Designing a minibinder against NarL

The target is the putative transcriptional regulatory protein NarL from Actinomycetes.

Target sequence: MTIRVVVVDGHTLCRLGLAHVVRAHPDIELAGEADSLAEGRLWLESGDPTVVVIARRLPDGDGLTLASALRTVRPDVGIVVMAPRDGDDALFRAMDLRASAFVDEAAPVAELLAAIRHAAVAPLSFTASDLVGALRRRRGGDLLSAREREVLALLTNGLSIAEIARTMHLSHSTAKTYTARLYEKLGATNRAQALMAALRQGLIRPEEMHATDHPKAAMTAR

Starting binder: MSEEDFEDEEDLEEDIINELFDIYIKQVEANGYKIVINVSSEELDKLFDEAVKEFVKINKDLDDPDAYKKIQEFFDKNFFEKFGIKKQ

Here is the predicted structure of the unmutated complex.
Amino acid sequence: MTIRVVVVDGHTLCRLGLAHVVRAHPDIELAGEADSLAEGRLWLESGDPTVVVIARRLPDGDGLTLASALRTVRPDVGIVVMAPRDGDDALFRAMDLRASAFVDEAAPVAELLAAIRHAAVAPLSFTASDLVGALRRRRGGDLLSAREREVLALLTNGLSIAEIARTMHLSHSTAKTYTARLYEKLGATNRAQALMAALRQGLIRPEEMHATDHPKAAMTAR
Amino acid sequence: MSEEDFEDEEDLEEDIINELFDIYIKQVEANGYKIVINVSSEELDKLFDEAVKEFVKINKDLDDPDAYKKIQEFFDKNFFEKFGIKKQ
């Protein structure tokens, strides 16, 4: 059984790359190409692909609109969305429109081939690299609980543990426990290290740090 | 029991459930099952909320020696065959 693939991607080298790669894979055939959203829609009307690989960024629009239309018109077709991973938003949008797979456009070609094969066999079952991590992050922050995120936010605003306890309506002992757990999850032993780790991990932005943290940290070095 | 103490205990239960879910999923993958999703993201959020409520109901204190087994059985029932975990 040969998987007939149509690729919709505005980048000529990406389409040529896929065409080259599938030559070594007799179970996969590149049955068509489109370089735009508009051309991709013509394939919906005239082709019979097993799997459609759709780049999200197309010269004339968002490839997710084509993926959504395709799922509606051809409920059993495999749909692979390619996009920058750039967080999890694109992944969950692809999942919600009932795509078969999401592939980071920087991923190894083996991941794309696996996604194509998955989409051919199980077109309505969504998969992606690091899907478990994405699900964890969606549940309210991957490594940090809701309380730990509140502590982090209050630390970035310059609050002491005592002030955090009052603000969160917690005992001082409980606020210390959440702070210690936050530090452990960030690999930190103090406030300055925790804020640095949070910045590096994208949990906070530099503009969210209160000015008093910067002057206060400099003063305590004495 | 103060309101502060009650909320702290409930939050710790949620943290424990999240960590148990991570362990469960890693064990599922180690046993040759592939994680796939057959439901919307909204339905998945709802199913996780139900898992938290069921764990709290089954394990009224977190000292239940069978807590891991009960959570694993709950995840098997609700995630393994029904919601998006399939054997490769």

All structures and binding outcomes here are computed predictions, and none is a measurement.

1. The combination of Asp8Ser, Ile37Gln, Ser41Glu and Phe48Tyr is predicted to hurt binding, so the starting binder remains the current lead. In the lead, Ile37 rests against the target's Met95 and Leu131, and Ser41 hydrogen-bonds to the target's Asp96 and Arg138. The variant cannot be placed reliably, but glutamine may suit that hydrophobic patch poorly, and Asp96 may repel the glutamate.

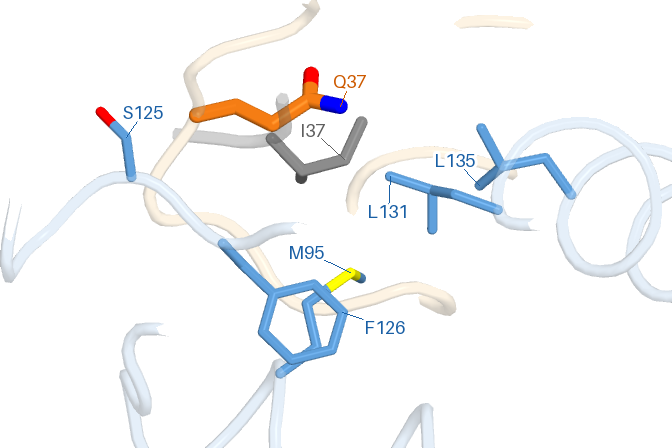
Ile37Gln is overlaid on the earlier pose near target Met95 and Leu131, with the old side chain gray, the new one orange and target residues blue. These views use one predicted model apiece and draw its polar contacts as dashes; the text counts only contacts that most of the models share.

2. Together, Asp8Glu, Asp45Arg and Phe48Thr are likely detrimental to binding relative to the current lead, and are dropped. The lead's Asp8 hydrogen-bonds to target Thr174, its Asp45 forms a salt bridge with target Arg138, and its Phe48 lies against target Arg139. No dependable arrangement emerges for the variant, though turning an acid–arginine pair into two arginines is a plausible cost.

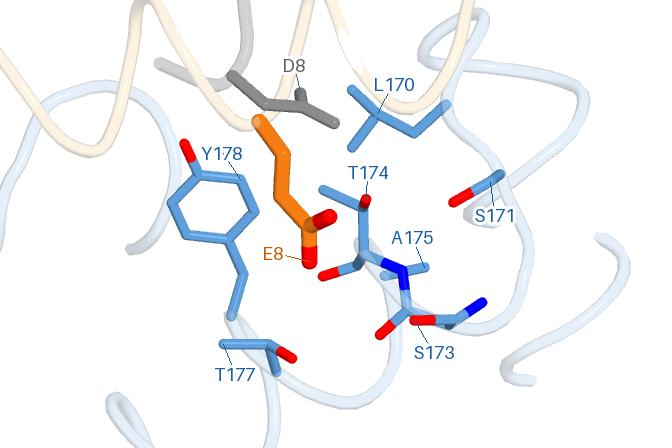
Asp8Glu is overlaid on the earlier pose near target Thr174 and Tyr178.

3. With Asp11Glu, Glu29Asp and Ser41Thr, predicted affinity climbs, and this variant becomes the current lead. In the binder's second helix, Thr41 keeps serine's hydrogen bonds to target Asp96 and adds packing against target Phe92 and Met95, plausibly through its extra methyl group. In the first helix, the longer Glu11 makes a salt bridge to target Arg147, while residue 29 still only grazes target Val132. The binder also shifts, and its Asp15 loses a salt bridge to target Arg181, so no single contact can claim the gain.

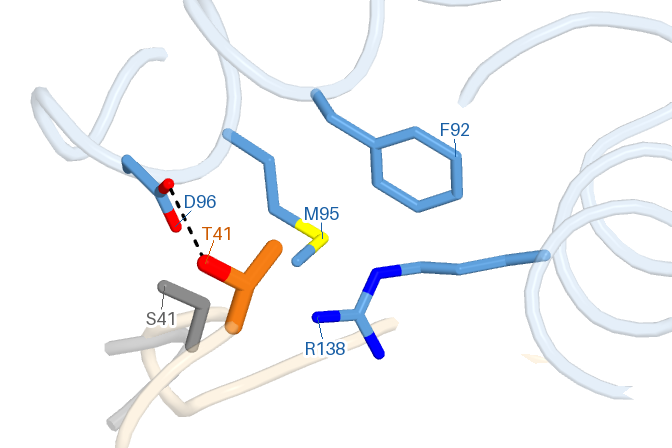
Ser41Thr is shown with target Phe92, Met95, Asp96 and Arg138.

4. The Ile35Val, Val36Tyr, Asn38Gln and Val39Ala mutations are predicted to help binding, and all are carried forward. On the binder's strand, Val35 touches target Leu131 as well as Val132, and residue 36 trades target Ser125 for His118 and Thr127. In the following loop, Gln38 keeps the hydrogen bond to Ser125 and adds packing, while residue 39 stays peripheral. A closer fit along the strand may explain the improvement.

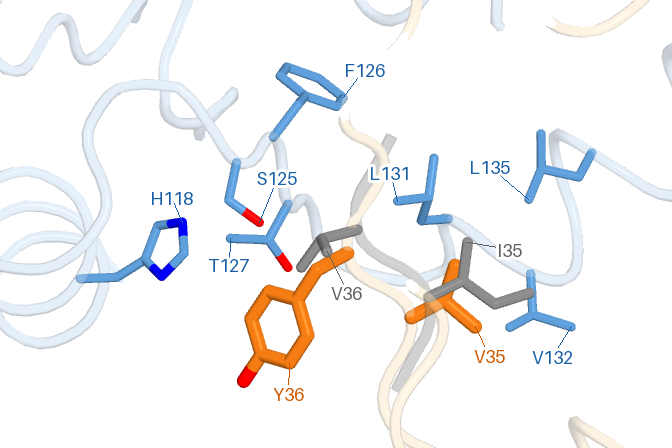
Ile35Val and Val36Tyr are shown with target His118, Thr127, Leu131 and Val132.

5. Ile37Phe with Ala39Arg is expected to be highly detrimental to binding, and the current lead stands. Its Ile37 lies against target Met95 and Leu135 and shares a backbone hydrogen bond with target Phe126, while its Ala39 only brushes Met95. The variant's position is uncertain, but either bulkier side chain could crowd this patch and disturb the backbone pairing.

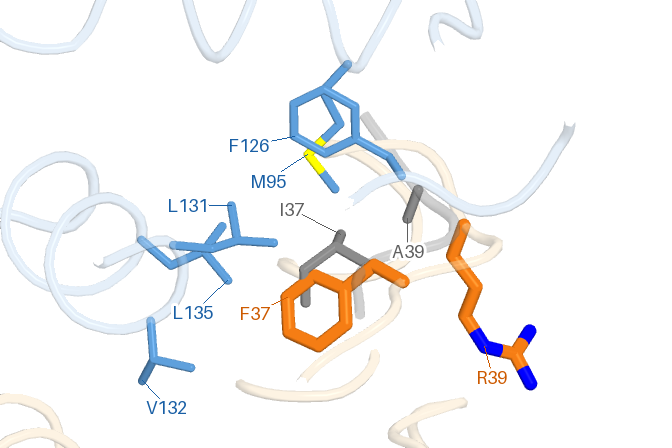
Ile37Phe and Ala39Arg are shown with target Met95, Phe126 and Leu135.

6. With Asp15Asn, Phe21Tyr and Asp29Glu in the first helix, modelled affinity slips, and the variant is set aside. Binder Asp15 hydrogen-bonds to target Ser145, Tyr178 and Arg181, whereas neutral Asn15 merely skims Ser145. Binder Tyr21 broadens its packing and Glu29 still meets target Val132, so the lost hydrogen bonds are a reasonable suspect, although contacts elsewhere disappear too.

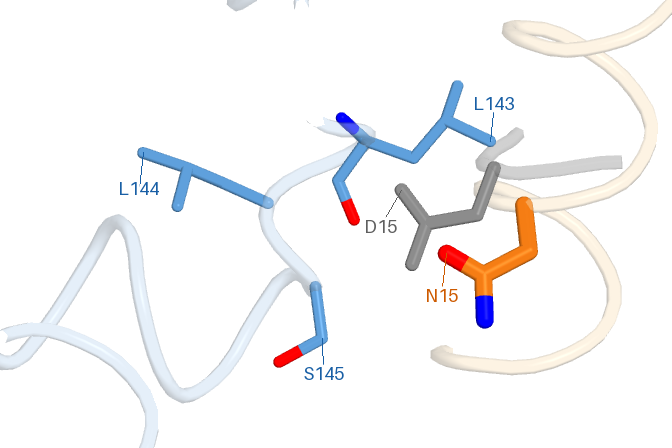
Asp15Asn is shown near target Ser145, with the old binder overlaid on the new pose.

7. The pairing of Leu12Phe and Phe48Tyr is predicted to hurt binding and is not kept. In the first helix, Phe12 adds contact with target Thr174 but lacks leucine's backbone hydrogen bond to target Tyr178, and binder Asp8 leaves target Leu170. Residue 48 still lies against target Arg139. These modest differences do not clearly explain the result.

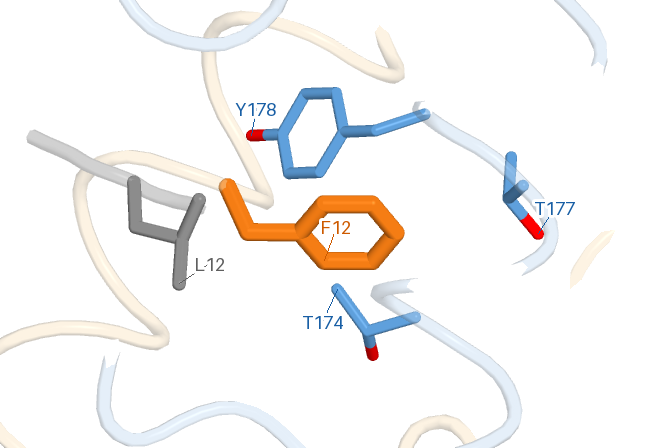
Leu12Phe is shown with target Thr174, Thr177 and Tyr178, with the old binder overlaid on the new pose.

8. Relative to the current lead, Asp29Glu with Tyr36Glu is expected to be detrimental to binding, so both are discarded. Binder Glu29 still touches target Val132 but brings its negative charge near target Asp130. Binder Glu36 keeps contact with target His118 and exchanges Thr127 for Ser125. Repulsion, loss of the aromatic ring or both may outweigh a new salt bridge from binder Asp49 to target Arg139.

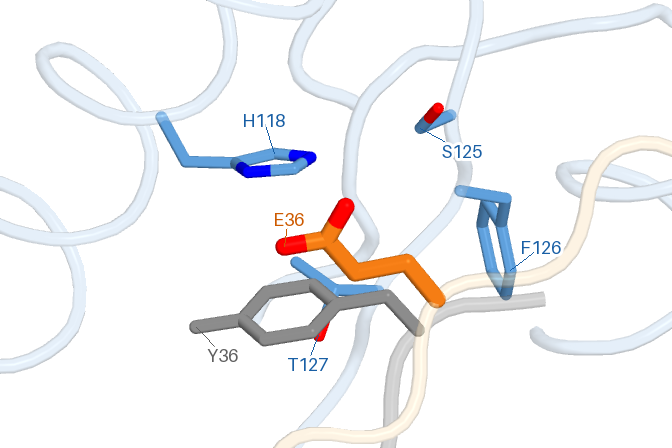
Tyr36Glu is shown with target His118, Ser125 and Thr127.

9. Where Leu12Met, Lys26Glu, Val35Phe and Phe48Tyr are made, computed affinity slips, leaving the current lead in place. Binder Glu26 turns a like-charge encounter with target Arg136 into a salt bridge. However, the larger Phe35 loses packing with target Leu131, binder Ile25 parts from Arg136, and binder Asp45 loses its bridge to target Arg139. These losses may mask any benefit from the new charge pair.

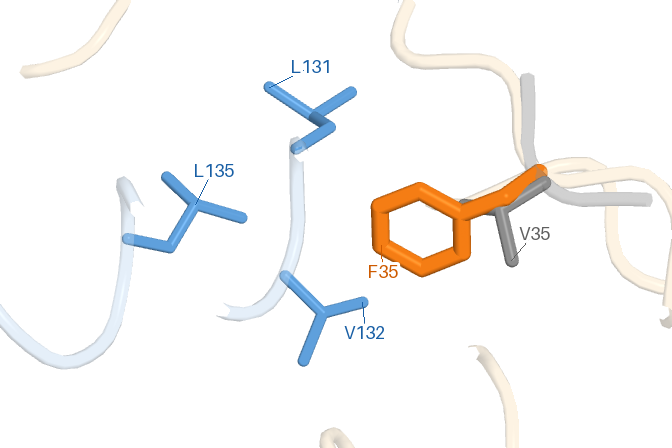
Val35Phe is shown with target Leu131, Val132 and Leu135.

10. The Thr41Glu and Phe48Gln mutations are predicted to hurt binding severely, and neither is kept. The lead's Thr41 fits among target Phe92, Asp96 and Arg138, and its Phe48 meets target Arg139. As in variant 1, which also carries Glu41, no reliable complex emerges. A longer, acidic side chain beside Asp96 could explain both results, but it is never tested alone.

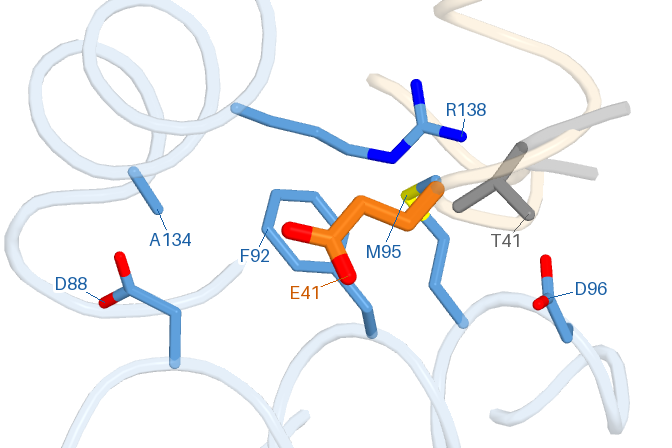
Thr41Glu is overlaid on the earlier pose near target Phe92, Asp96 and Arg138.

11. Phe21Ile, Gln38Asn and Asp45Asn are expected to be strongly detrimental to binding, and the current lead is retained. There, Phe21 leans on target Arg139, Gln38 hydrogen-bonds to target Ser125, and Asp45 bridges target Arg138 and Arg139. The variant's contacts cannot be trusted, but neutralizing Asp45 would remove its attraction to both arginines, and the smaller residues at 21 and 38 may not reach their partners.

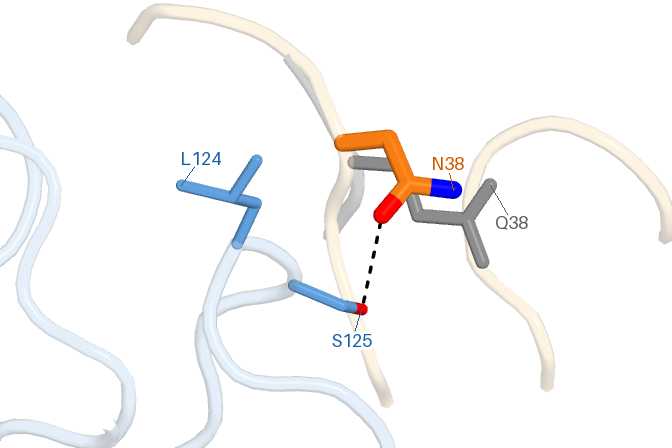
Gln38Asn is shown with target Leu124 and Ser125.

12. With Asn18Asp and Asp49Glu, predicted affinity climbs sharply, making this variant the current lead. On the first helix, Asp18 converts a hydrogen bond with target Arg139 into a salt bridge. On the second, Glu49 bridges to the same arginine, where the shorter aspartate has no steady contact in the previous lead. Surrounding this positive charge with acids probably drives the gain, which comes even though binder Phe48 leaves Arg139 and binder Gln38 loses its hydrogen bond to target Ser125.

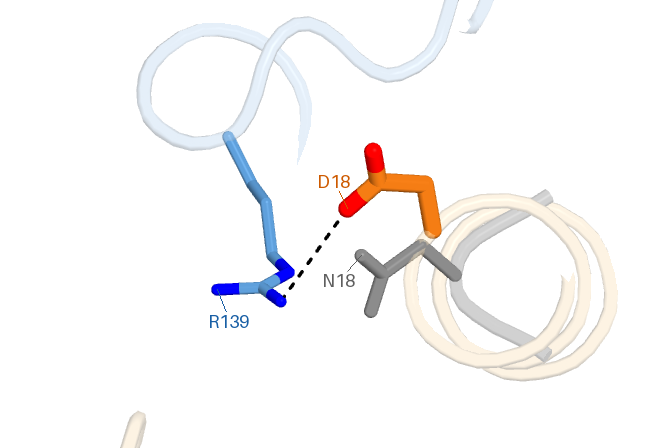
Asn18Asp is shown with target Arg139, with the old binder overlaid on the new pose.

13. The combination of Phe6Ser and Tyr68Leu is predicted to hurt binding greatly and is dropped. Neither position, in the binder's opening loop and third helix respectively, touches the target steadily before or after, so the contacts do not explain the loss. The aromatic rings might instead support the binder's own fold.

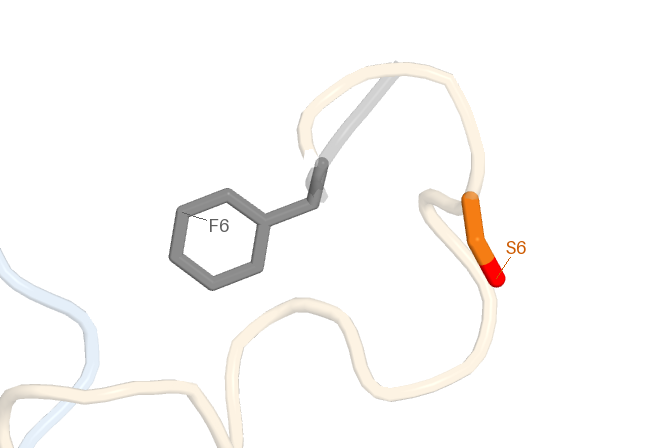
Phe6Ser is shown with the old binder overlaid on the new pose and no target residue near enough to draw.

14. Glu3Gln, Leu12Phe and Val28Ile are expected to be very detrimental to binding, so the current lead stays. Binder residue 3 loses its faint touch on target Ser171, and residue 28 loses target Val132, while Phe12 adds target Thr177. The binder shifts, and its Asp45 no longer bridges to target Arg139. As in variant 7, extra packing by Phe12 comes with losses elsewhere, hinting that bulk here alters how the helix sits.

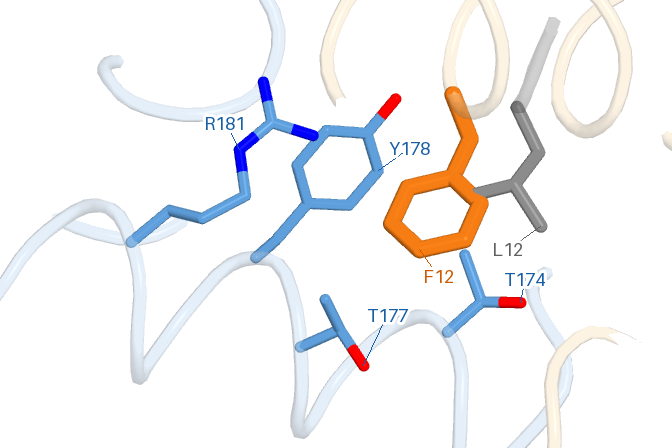
Leu12Phe is shown with target Thr174, Thr177, Tyr178 and Arg181.

15. Where Glu19Leu, Tyr36Arg and Ser40Gly are made, modelled affinity falls steeply, and the variant is discarded. In the lead, Glu19 and Ser40 hardly reach the target, whereas Tyr36 lies against target His118 and Thr127. The variant has no trustworthy placement, but losing that ring may matter, as in variant 8, and glycine may loosen the loop before Thr41.

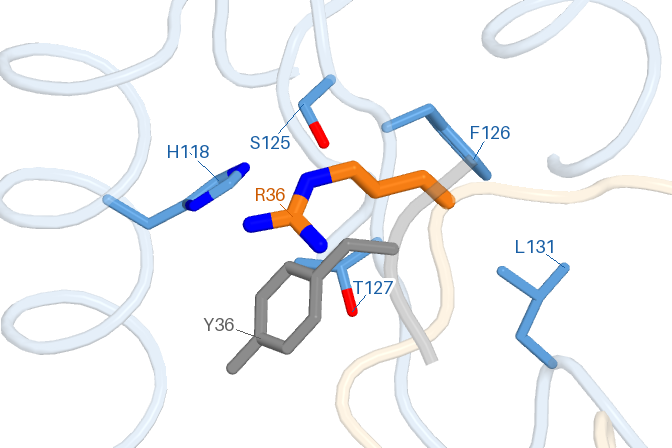
Tyr36Arg is overlaid on the earlier pose near target His118 and Thr127.

The best design is variant 12, which also carries the mutations of variants 3 and 4. Its interface is modelled with confidence, and it is predicted to bind far better than the starting binder.

Final binder: MSEEDFEDEEELEEDIIDELFDIYIKQVDANGYKVYIQASTEELDKLFEEAVKEFVKINKDLDDPDAYKKIQEFFDKNFFEKFGIKKQ

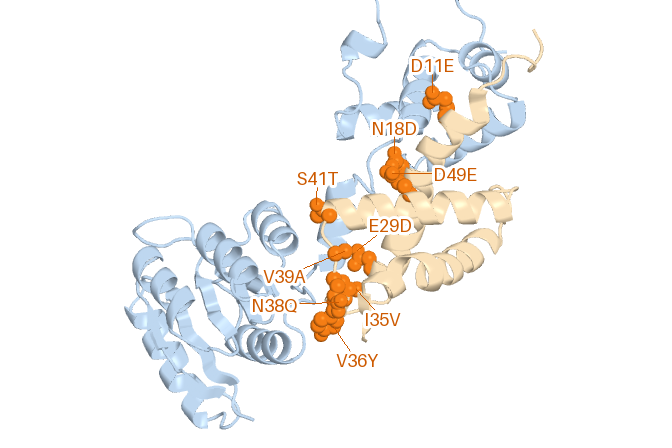
The final complex is shown with the target pale blue, the binder pale orange and side chains that differ from the start as orange spheres.

The predictions favor acidic side chains facing NarL's arginines. Binder Asp18, Asp45 and Glu49 surround target Arg139, Asp45 also engages target Arg138, and binder Asp15 pairs with target Arg147 and hydrogen-bonds to target Tyr178. They also favor a strand that hydrogen-bonds through its backbone to target Phe126 and Thr127, with branched hydrophobic residues at binder positions 35 and 37 against target Val132 and Leu131, and tyrosine at 36 against target His118. At binder position 41, threonine suits the mixed surface of target Asp96 and Phe92.

Because mutations always come in groups, what to avoid is an inference. The predictions disfavor variants that remove the charge at binder positions 15 or 45, put glutamate at 29 or 41, place phenylalanine at 12, 35 or 37, or swap Tyr36 for a charged residue. They also argue for keeping binder Phe6, Phe48 and Tyr68, even though these lie outside the final interface.